Q: The target is the Death on curing protein, or Doc toxin, from Xanthomonadaceae: MAAMRVVIDPGYERAVAAALDLLIDQDALLAAERLLERALRFLPALLAQFPRAGRDSIARNPASDKVSMAVEHLHALLGDDIELREYLLDDYLALYAIRHETVTLLTLRHHRQSGFALVT

The starting design is a 69-residue minibinder: MNFDESPDQEKRLEDLIFEQLAKILKKALGGLTDEQIEFVLKDPEKAMEMLNDKQRDFVRQFMKIANSY

This is the structural model for those sequences.
């Protein structure tokens, strides 16, 4: 019922801008606009109402050691009362944390992509 | 520290959104000045009159995406 506070980390802002720059360079302009709207307007509003709309990020993507290391570092810094989740935005995953009554959008990464993996 | 001040975050986010939309429109609407791009962002319906057919089609799809959310 009550909406949670959503905090946008500067790392999330930079990751979104970098993804948009890539799409714009590829002339994928409607995809860039969709990502912009989803990452900066849709997702923060969604998570304020439904903070657990994403899925648990722990060990969901074993081929992504970088994400696993970041999750472990966050638990080491902030303790076990932090809940980490990922939300799929087209070909991107938004990583966010729930702690106390605050959702923090942390970063965005491209969904791991190879031609064979994406077909499945 | 003042991480929780919503007005500063909202303004920073709106500035980022505007900046990225302008980049997208500059790429799509080549040949327009920065002032013309700002006009398209602020009043797309009136701006349609200054666009060619390809540019109009892009702006129509752009507005459909914005209205979806």
């Amino acid at each position: 019922m009550a909406a949670m506070r959503v905090v946008i980390d500067p790392g999330y802002e930079r990751a979104v801008a970098a993804a948009l720059d890539l799409l714009i360079d590829q002339d994928a302009l409607l995809a860039a606009e969709r990502l912009l709207e989803r990452a900066l307007r849709f997702l923060p509003a969604l998570l304020a109402q439904f903070p657990r709309a994403g899925r648990d990020s722990i060990a969901r993507n074993p081929a992504s050691d970088k994400v696993s290391m970041a999750v472990e570092h966050l638990h080491a810094l902030l303790g076990d009362d932090i809940e980490l989740r990922e939300y799929l935005l087209d070909d991107y995953l938004a990583l966010y944390a729930i702690r106390h009554e605050t959702v923090t959008l942390l970063t965005l990464r491209h969904h791991r992509q190879s031609g064979f993996a994406l077909v499945t | 520290m003042n991480f929780d001040e919503s007005p500063d975050q909202e303004k920073r986010l709106e500035d980022l959104i505007f900046e990225q939309l302008a980049k997208i429109l500059k790429k799509a609407l080549g040949g327009l000045t920065d002032e013309q791009i700002e006009f398209v962002l602020k009043d797309p319906e009136k701006a349609m009159e200054m666009l060619n057919d390809k540019q109009r089609d892009f702006v129509r799809q752009f507005m459909k995406i914005a209205n979806s959310y």

What does the site look like?

A: It is mostly helical, with a strand from R5 to I8 at one edge. The target offers hydrophobic side chains, including L20, I24, L29, L30, L36 and L40, among charged ones such as E13, D21, E33, E37 and R41. The binder meets them mainly with helices 1 and 4. All structures and binding effects here are computed from modelled interfaces, not measured.

Q: Each step is compared with the parent, the best design so far. What happens to binding if we go with L16A?

A: It is predicted to get weaker. L16, in binder helix 1, rests against target E13 and L40, whereas alanine only grazes E13. Binder Q20 gains a contact with target A17, but that apparently cannot replace the lost hydrophobic bulk.

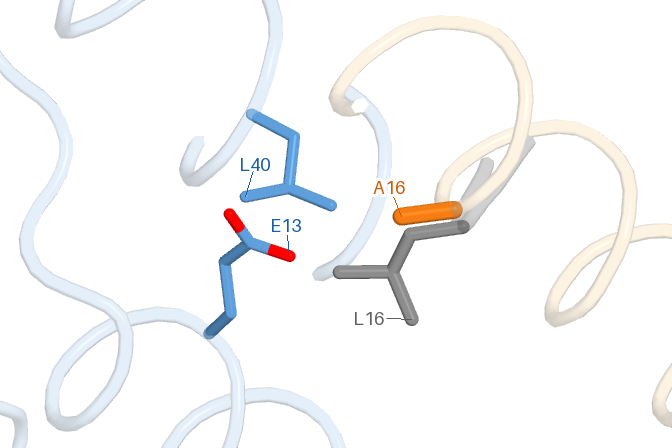
L16A beside target E13 and L40, with the old side chain gray, the new one orange and the target's residues blue. Each close-up shows one of several predicted models, with close polar atoms joined by dashes; the discussion ignores those that don't recur across predictions.

Q: Is F62N tolerated without loss of affinity?

A: No, predicted affinity falls sharply. Both residues lie against target E33 from helix 4, so the contacts alone don't explain the drop. The large ring may cover surface, or support the helix, in a way that a small polar amide cannot.

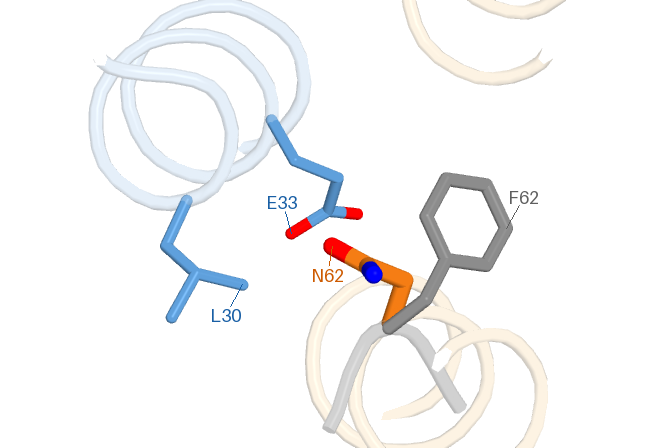
F62N with target L30 and E33.

Q: Is the Q9W variant going to bind the target worse?

A: Yes, worse in the prediction. Q9, in helix 1, hydrogen-bonds to the backbone of target V6 and I8 and lies against V7 and I8. Tryptophan keeps only the packing with I8, and the binder shifts, suggesting that a bulky ring fits poorly beside this strand.

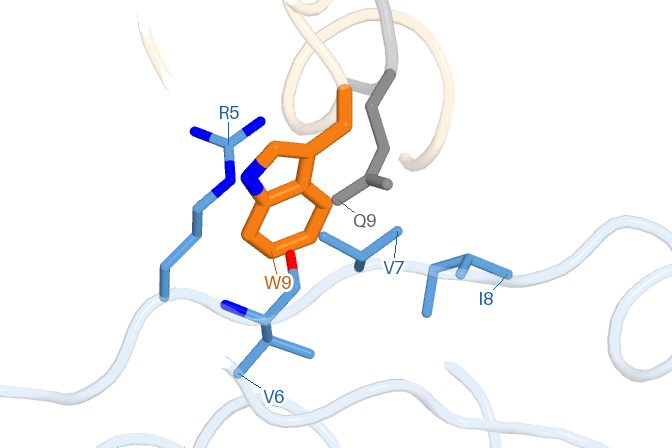
Q9W with target R5, V6, V7 and I8.

Q: Estimate whether I24V improves, impairs or maintains binding.

A: It is expected to impair binding greatly. The binder's I24, in helix 1, nestles against the target's I24, A32 and E33. Valine, one carbon shorter, touches target I24 and L29 but no longer A32 or E33, so reach seems to matter here.

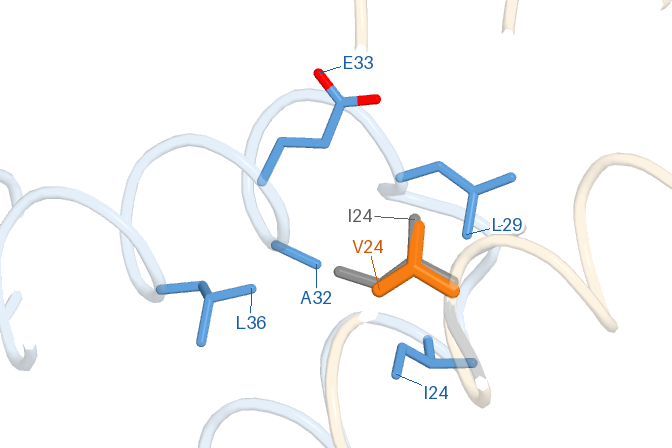
Binder I24V with target I24, L29, A32, E33 and L36.

Q: What happens if we go with I24N instead?

A: Predicted binding gets much weaker. The variant cannot be placed reliably, so its contacts are unknown. A plausible reading is that a polar amide suits the largely nonpolar spot by target I24 and A32 far less than isoleucine does.

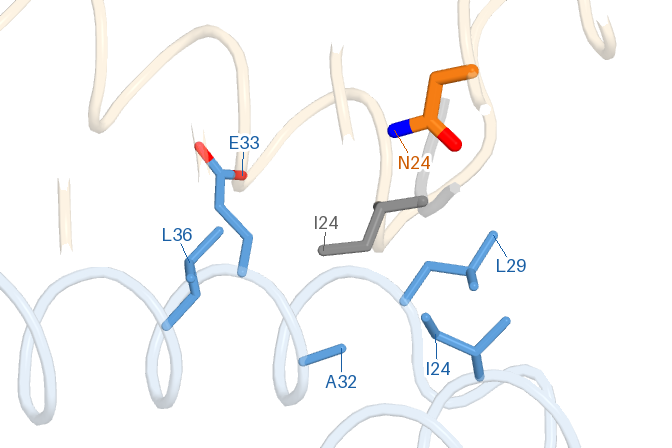
Binder I24N, laid onto the parent's pose, with target I24, L29, A32, E33 and L36.

Q: Is I17Y tolerated without loss of affinity?

A: No, modelled affinity drops. I17, in helix 1, touches target L40 and R41. Tyrosine keeps both, adds target L36 and E37, and hydrogen-bonds to E37. Binder L13 and Q20 also gain contacts, but Q9 loses part of its hold on the target strand and R12 stops packing against target E13. Making room for the ring may cost more than it returns.

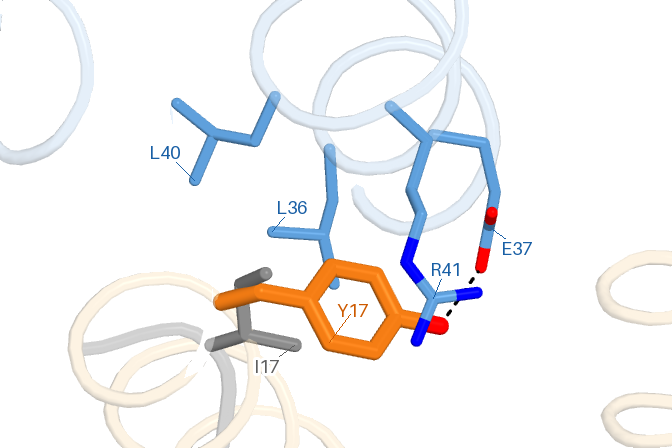
I17Y with target L36, E37, L40 and R41.

Q: Is the R12Q variant going to bind worse?

A: Yes, that is the prediction. R12, in helix 1, lies along target E13 and forms a salt bridge with it, while neutral glutamine offers only a hydrogen bond. Binder Q9 also loses its bonds to the target backbone. The charge pair probably helps anchor this end of the helix.

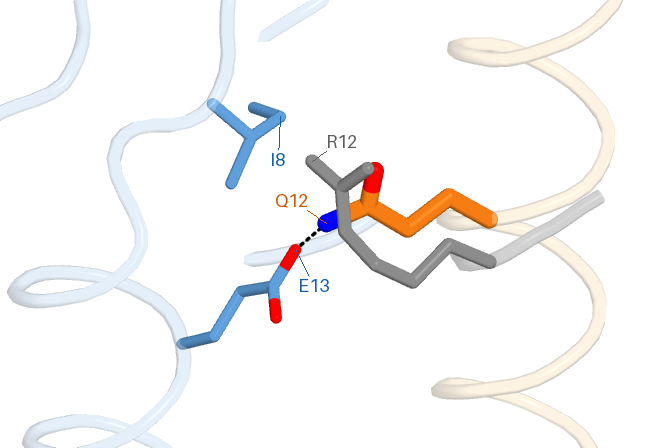
R12Q with target I8 and E13.

Q: Would you expect D4E to improve, impair or maintain binding?

A: It is expected to maintain it. D4, in the binder's opening loop, touches target R5, whereas glutamate finds no lasting partner. That contact appears dispensable, and the starting design remains the parent.

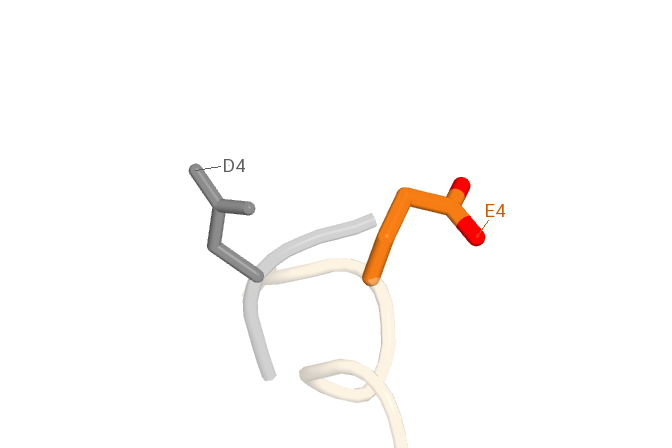
D4E, with the parent laid onto the new pose and no target residue close enough to draw.

Q: What happens to binding with F58L?

A: It is computed to weaken. F58, in helix 4, covers target L29 and L30. Leucine keeps both and adds target E33, so no lost partner explains the result. Perhaps the broad ring covers those leucines more fully.

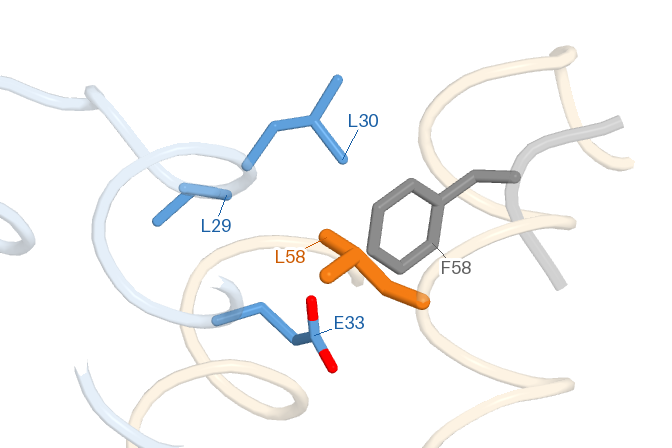
F58L with target L29, L30 and E33, the parent laid onto the new pose.

Q: Can the binder take K23Y without losing affinity?

A: No, the predicted loss is large. K23, in helix 1, forms a salt bridge with target D21, which uncharged tyrosine cannot do. That may be the cause, as may the ring's bulk, but the variant has no dependable placement to judge from.

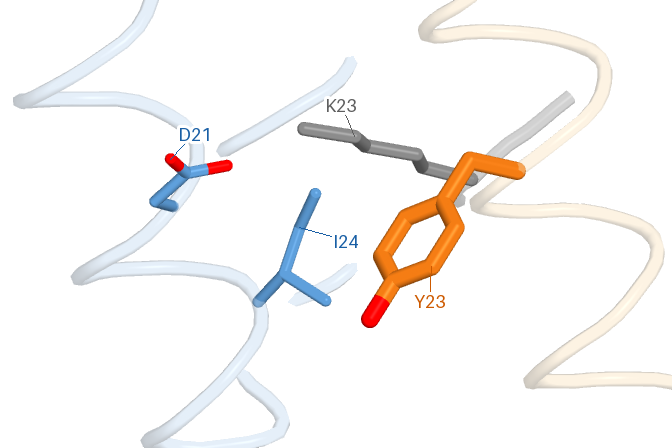
K23Y, laid onto the parent's pose, with target D21 and I24.

Q: Is the L16F variant going to bind worse?

A: No, it is predicted to bind far better, and it becomes the parent. Phenylalanine keeps leucine's contacts with target E13 and L40 and also reaches A17. Elsewhere, binder K23 and K27 make new contacts with target I24, and the backbone of binder A66 hydrogen-bonds to target E33, though R12 loses its packing against target E13. Taken with L16A, this suggests a space that rewards fuller hydrophobic filling.

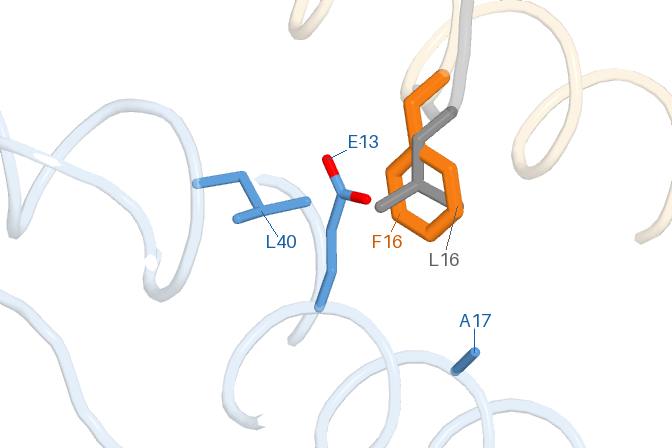
L16F with target E13, A17 and L40.

Q: With L16F carried forward, estimate whether Q9F improves, impairs or maintains binding.

A: It is expected to impair it. Phenylalanine still lies against target V7 and I8, but lacks glutamine's hydrogen bonds to the strand, and contacts rearrange as far away as binder I65 and A66. As with tryptophan, a ring here seems to disturb how the binder sits.

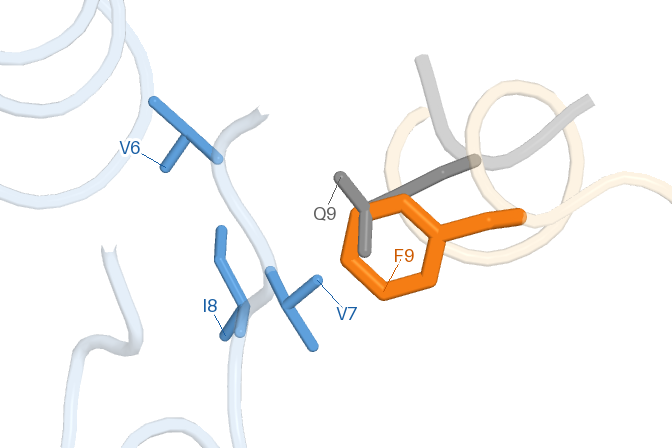
Q9F with target V6, V7 and I8.

Q: What happens if we go with M1I?

A: Nothing really; predicted binding is roughly unchanged. M1, at the binder's tip, has no consistent partner, and isoleucine merely brushes target D9, L74 and L106, outside the main site. The mutation is not kept.

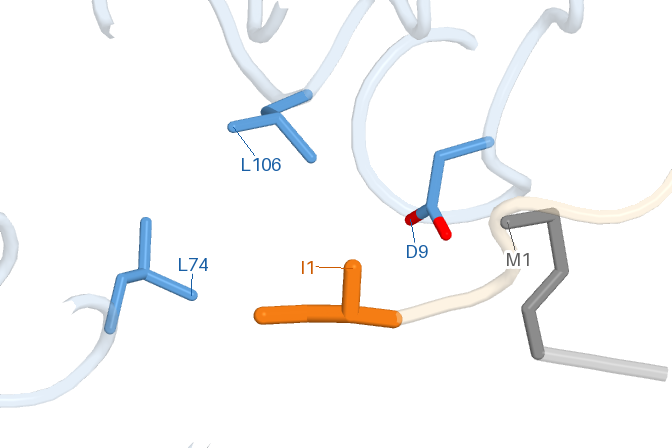
M1I with target D9, L74 and L106, the parent laid onto the new pose.

Q: Is K27Y tolerated without loss of affinity?

A: Yes, computed affinity is about the same, and the parent stays. K27, in helix 1, leans on target I24 and L29 and hydrogen-bonds to the backbone of that I24. Tyrosine keeps the packing without the bond, while binder F3 picks up target V6. Covering this surface may matter more than carrying a charge.

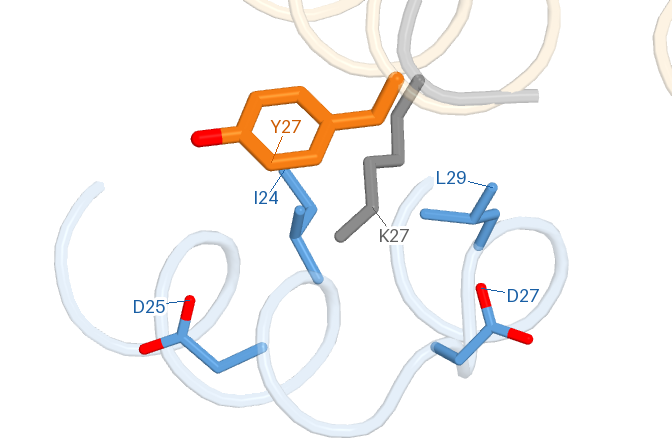
K27Y with target I24, D25, D27 and L29.

Q: Is the L21K variant going to bind the target worse?

A: No, better in the prediction, so it is the new parent. L21, in helix 1, touches target E33 and L36. Lysine still lies against L36 and forms salt bridges with target E33 and E37, its long nonpolar stem and charged tip suiting this mixed surface. Those pairs apparently outweigh the nearby positive charge of target R41, along with the contacts lost between binder K23 and target I24 and between binder A66 and target E33.

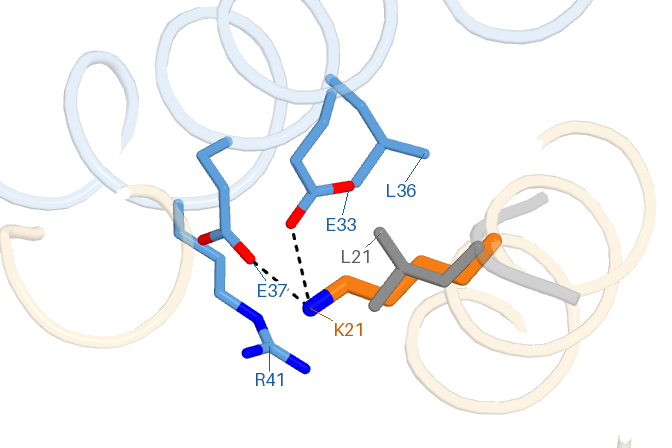
L21K with target E33, L36, E37 and R41.

Q: On the L16F/L21K parent, estimate whether Q9E improves, impairs or maintains binding.

A: It is expected to maintain it, and is not carried forward. Glutamate gives up glutamine's hydrogen bonds and packing along target V6 to I8, and only skims target R5. Those bonds therefore look inessential, which points to bulk as the likelier trouble with the aromatic replacements.

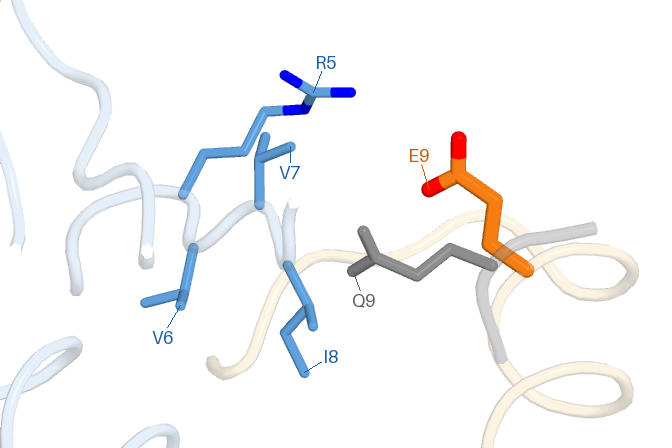
Q9E with target R5, V6, V7 and I8.

Q: What happens to binding with E5L?

A: Modelled binding hardly changes. E5, in the opening loop, forms a salt bridge with target R5, whereas leucine just grazes target V6. Binder F3 gains target A45 as Q9 loses some strand contacts, so the changes may offset each other.

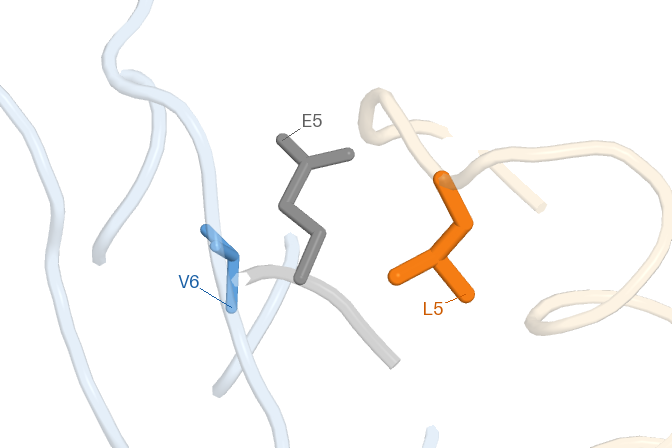
E5L with target V6, the parent laid onto the new pose.

Q: Is E5V tolerated without loss of affinity?

A: Yes, with predicted affinity about level. Valine also trades the salt bridge for a faint touch on target V6. Binder F3 settles against target I8 and A45, while Q9 loses its packing on the strand. The bridge seems optional, and the parent keeps E5.

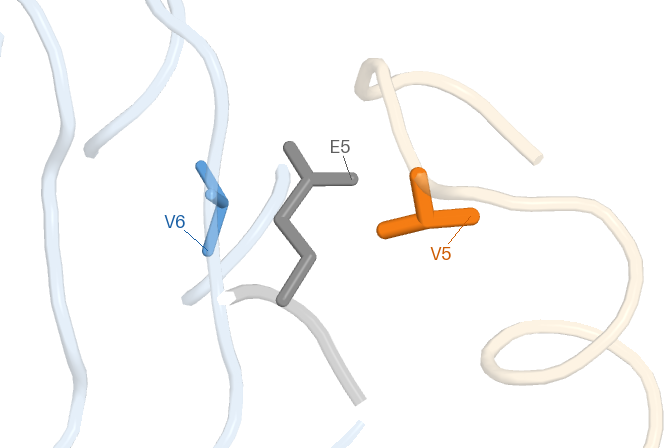
E5V with target V6, the parent laid onto the new pose.

Q: Is the A66P variant going to bind worse?

A: Yes, it is predicted to. A66, in helix 4, lightly touches target E33 and E37, and proline holds no stable contact. Binder K21 loses its salt bridge to target E33, K27 its bond to target I24, and I65 its contact with target L30. Proline lacks the backbone hydrogen a helix relies on, so it may distort helix 4 and unsettle the wider interface.

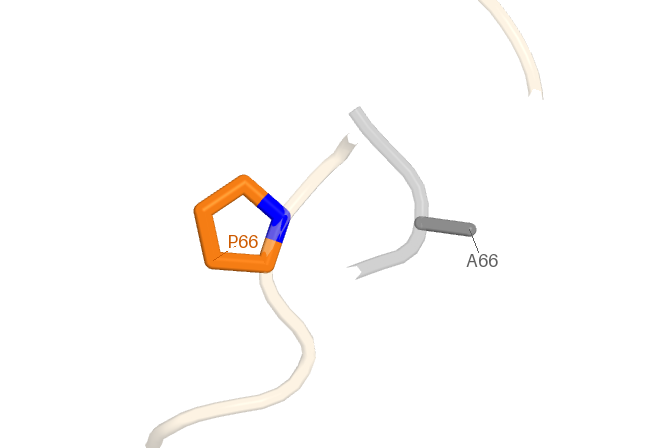
A66P, with the parent laid onto the new pose and no target residue close enough to draw.

Q: Which design ranks best overall?

A: L16F/L21K, which has a confidently modelled interface and is predicted to bind far better than the start. Its sequence is: MNFDESPDQEKRLEDFIFEQKAKILKKALGGLTDEQIEFVLKDPEKAMEMLNDKQRDFVRQFMKIANSY

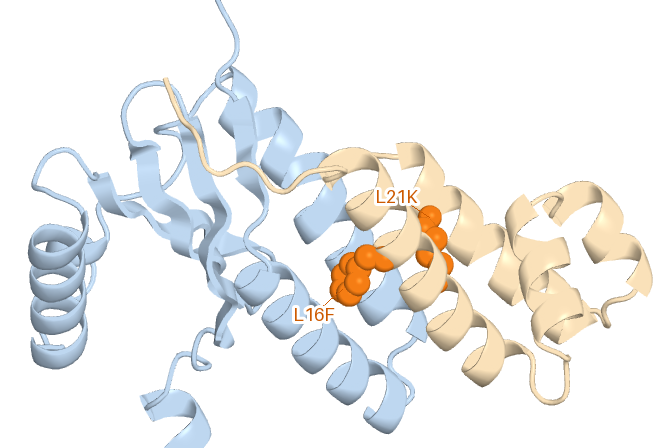
The whole final complex, with the target pale blue, the binder pale orange and the L16F/L21K side chains as orange spheres.

Q: What does this target want from a binder?

A: The predictions favor a helix 1 with closely fitted hydrophobic side chains bordered by complementary charges. On the binder, that means phenylalanine at 16 against target E13, A17 and L40, isoleucine at 17 against target L36 and L40, and isoleucine at 24 reaching target A32 and E33. Around these, they favor positive residues facing the target's acids: binder R12 with target E13, K23 with target D21, and K21 with target E33 and E37. On helix 4 they prefer phenylalanine at both 58 and 62, over target L29, L30 and E33.

Binder positions 1, 4, 5 and 27 accept the replacements tried without gaining from them, and position 9 takes glutamine or glutamate. The predictions disfavor smaller side chains at 16, 24 and 58, asparagine at 24 or 62, the neutral replacements tried at 12 and 23, aromatic rings at 9 or 17, and proline at 66. Added bulk is favored only where it seems to fit: a ring makes new contacts at both 16 and 17, yet improves predicted binding only at 16.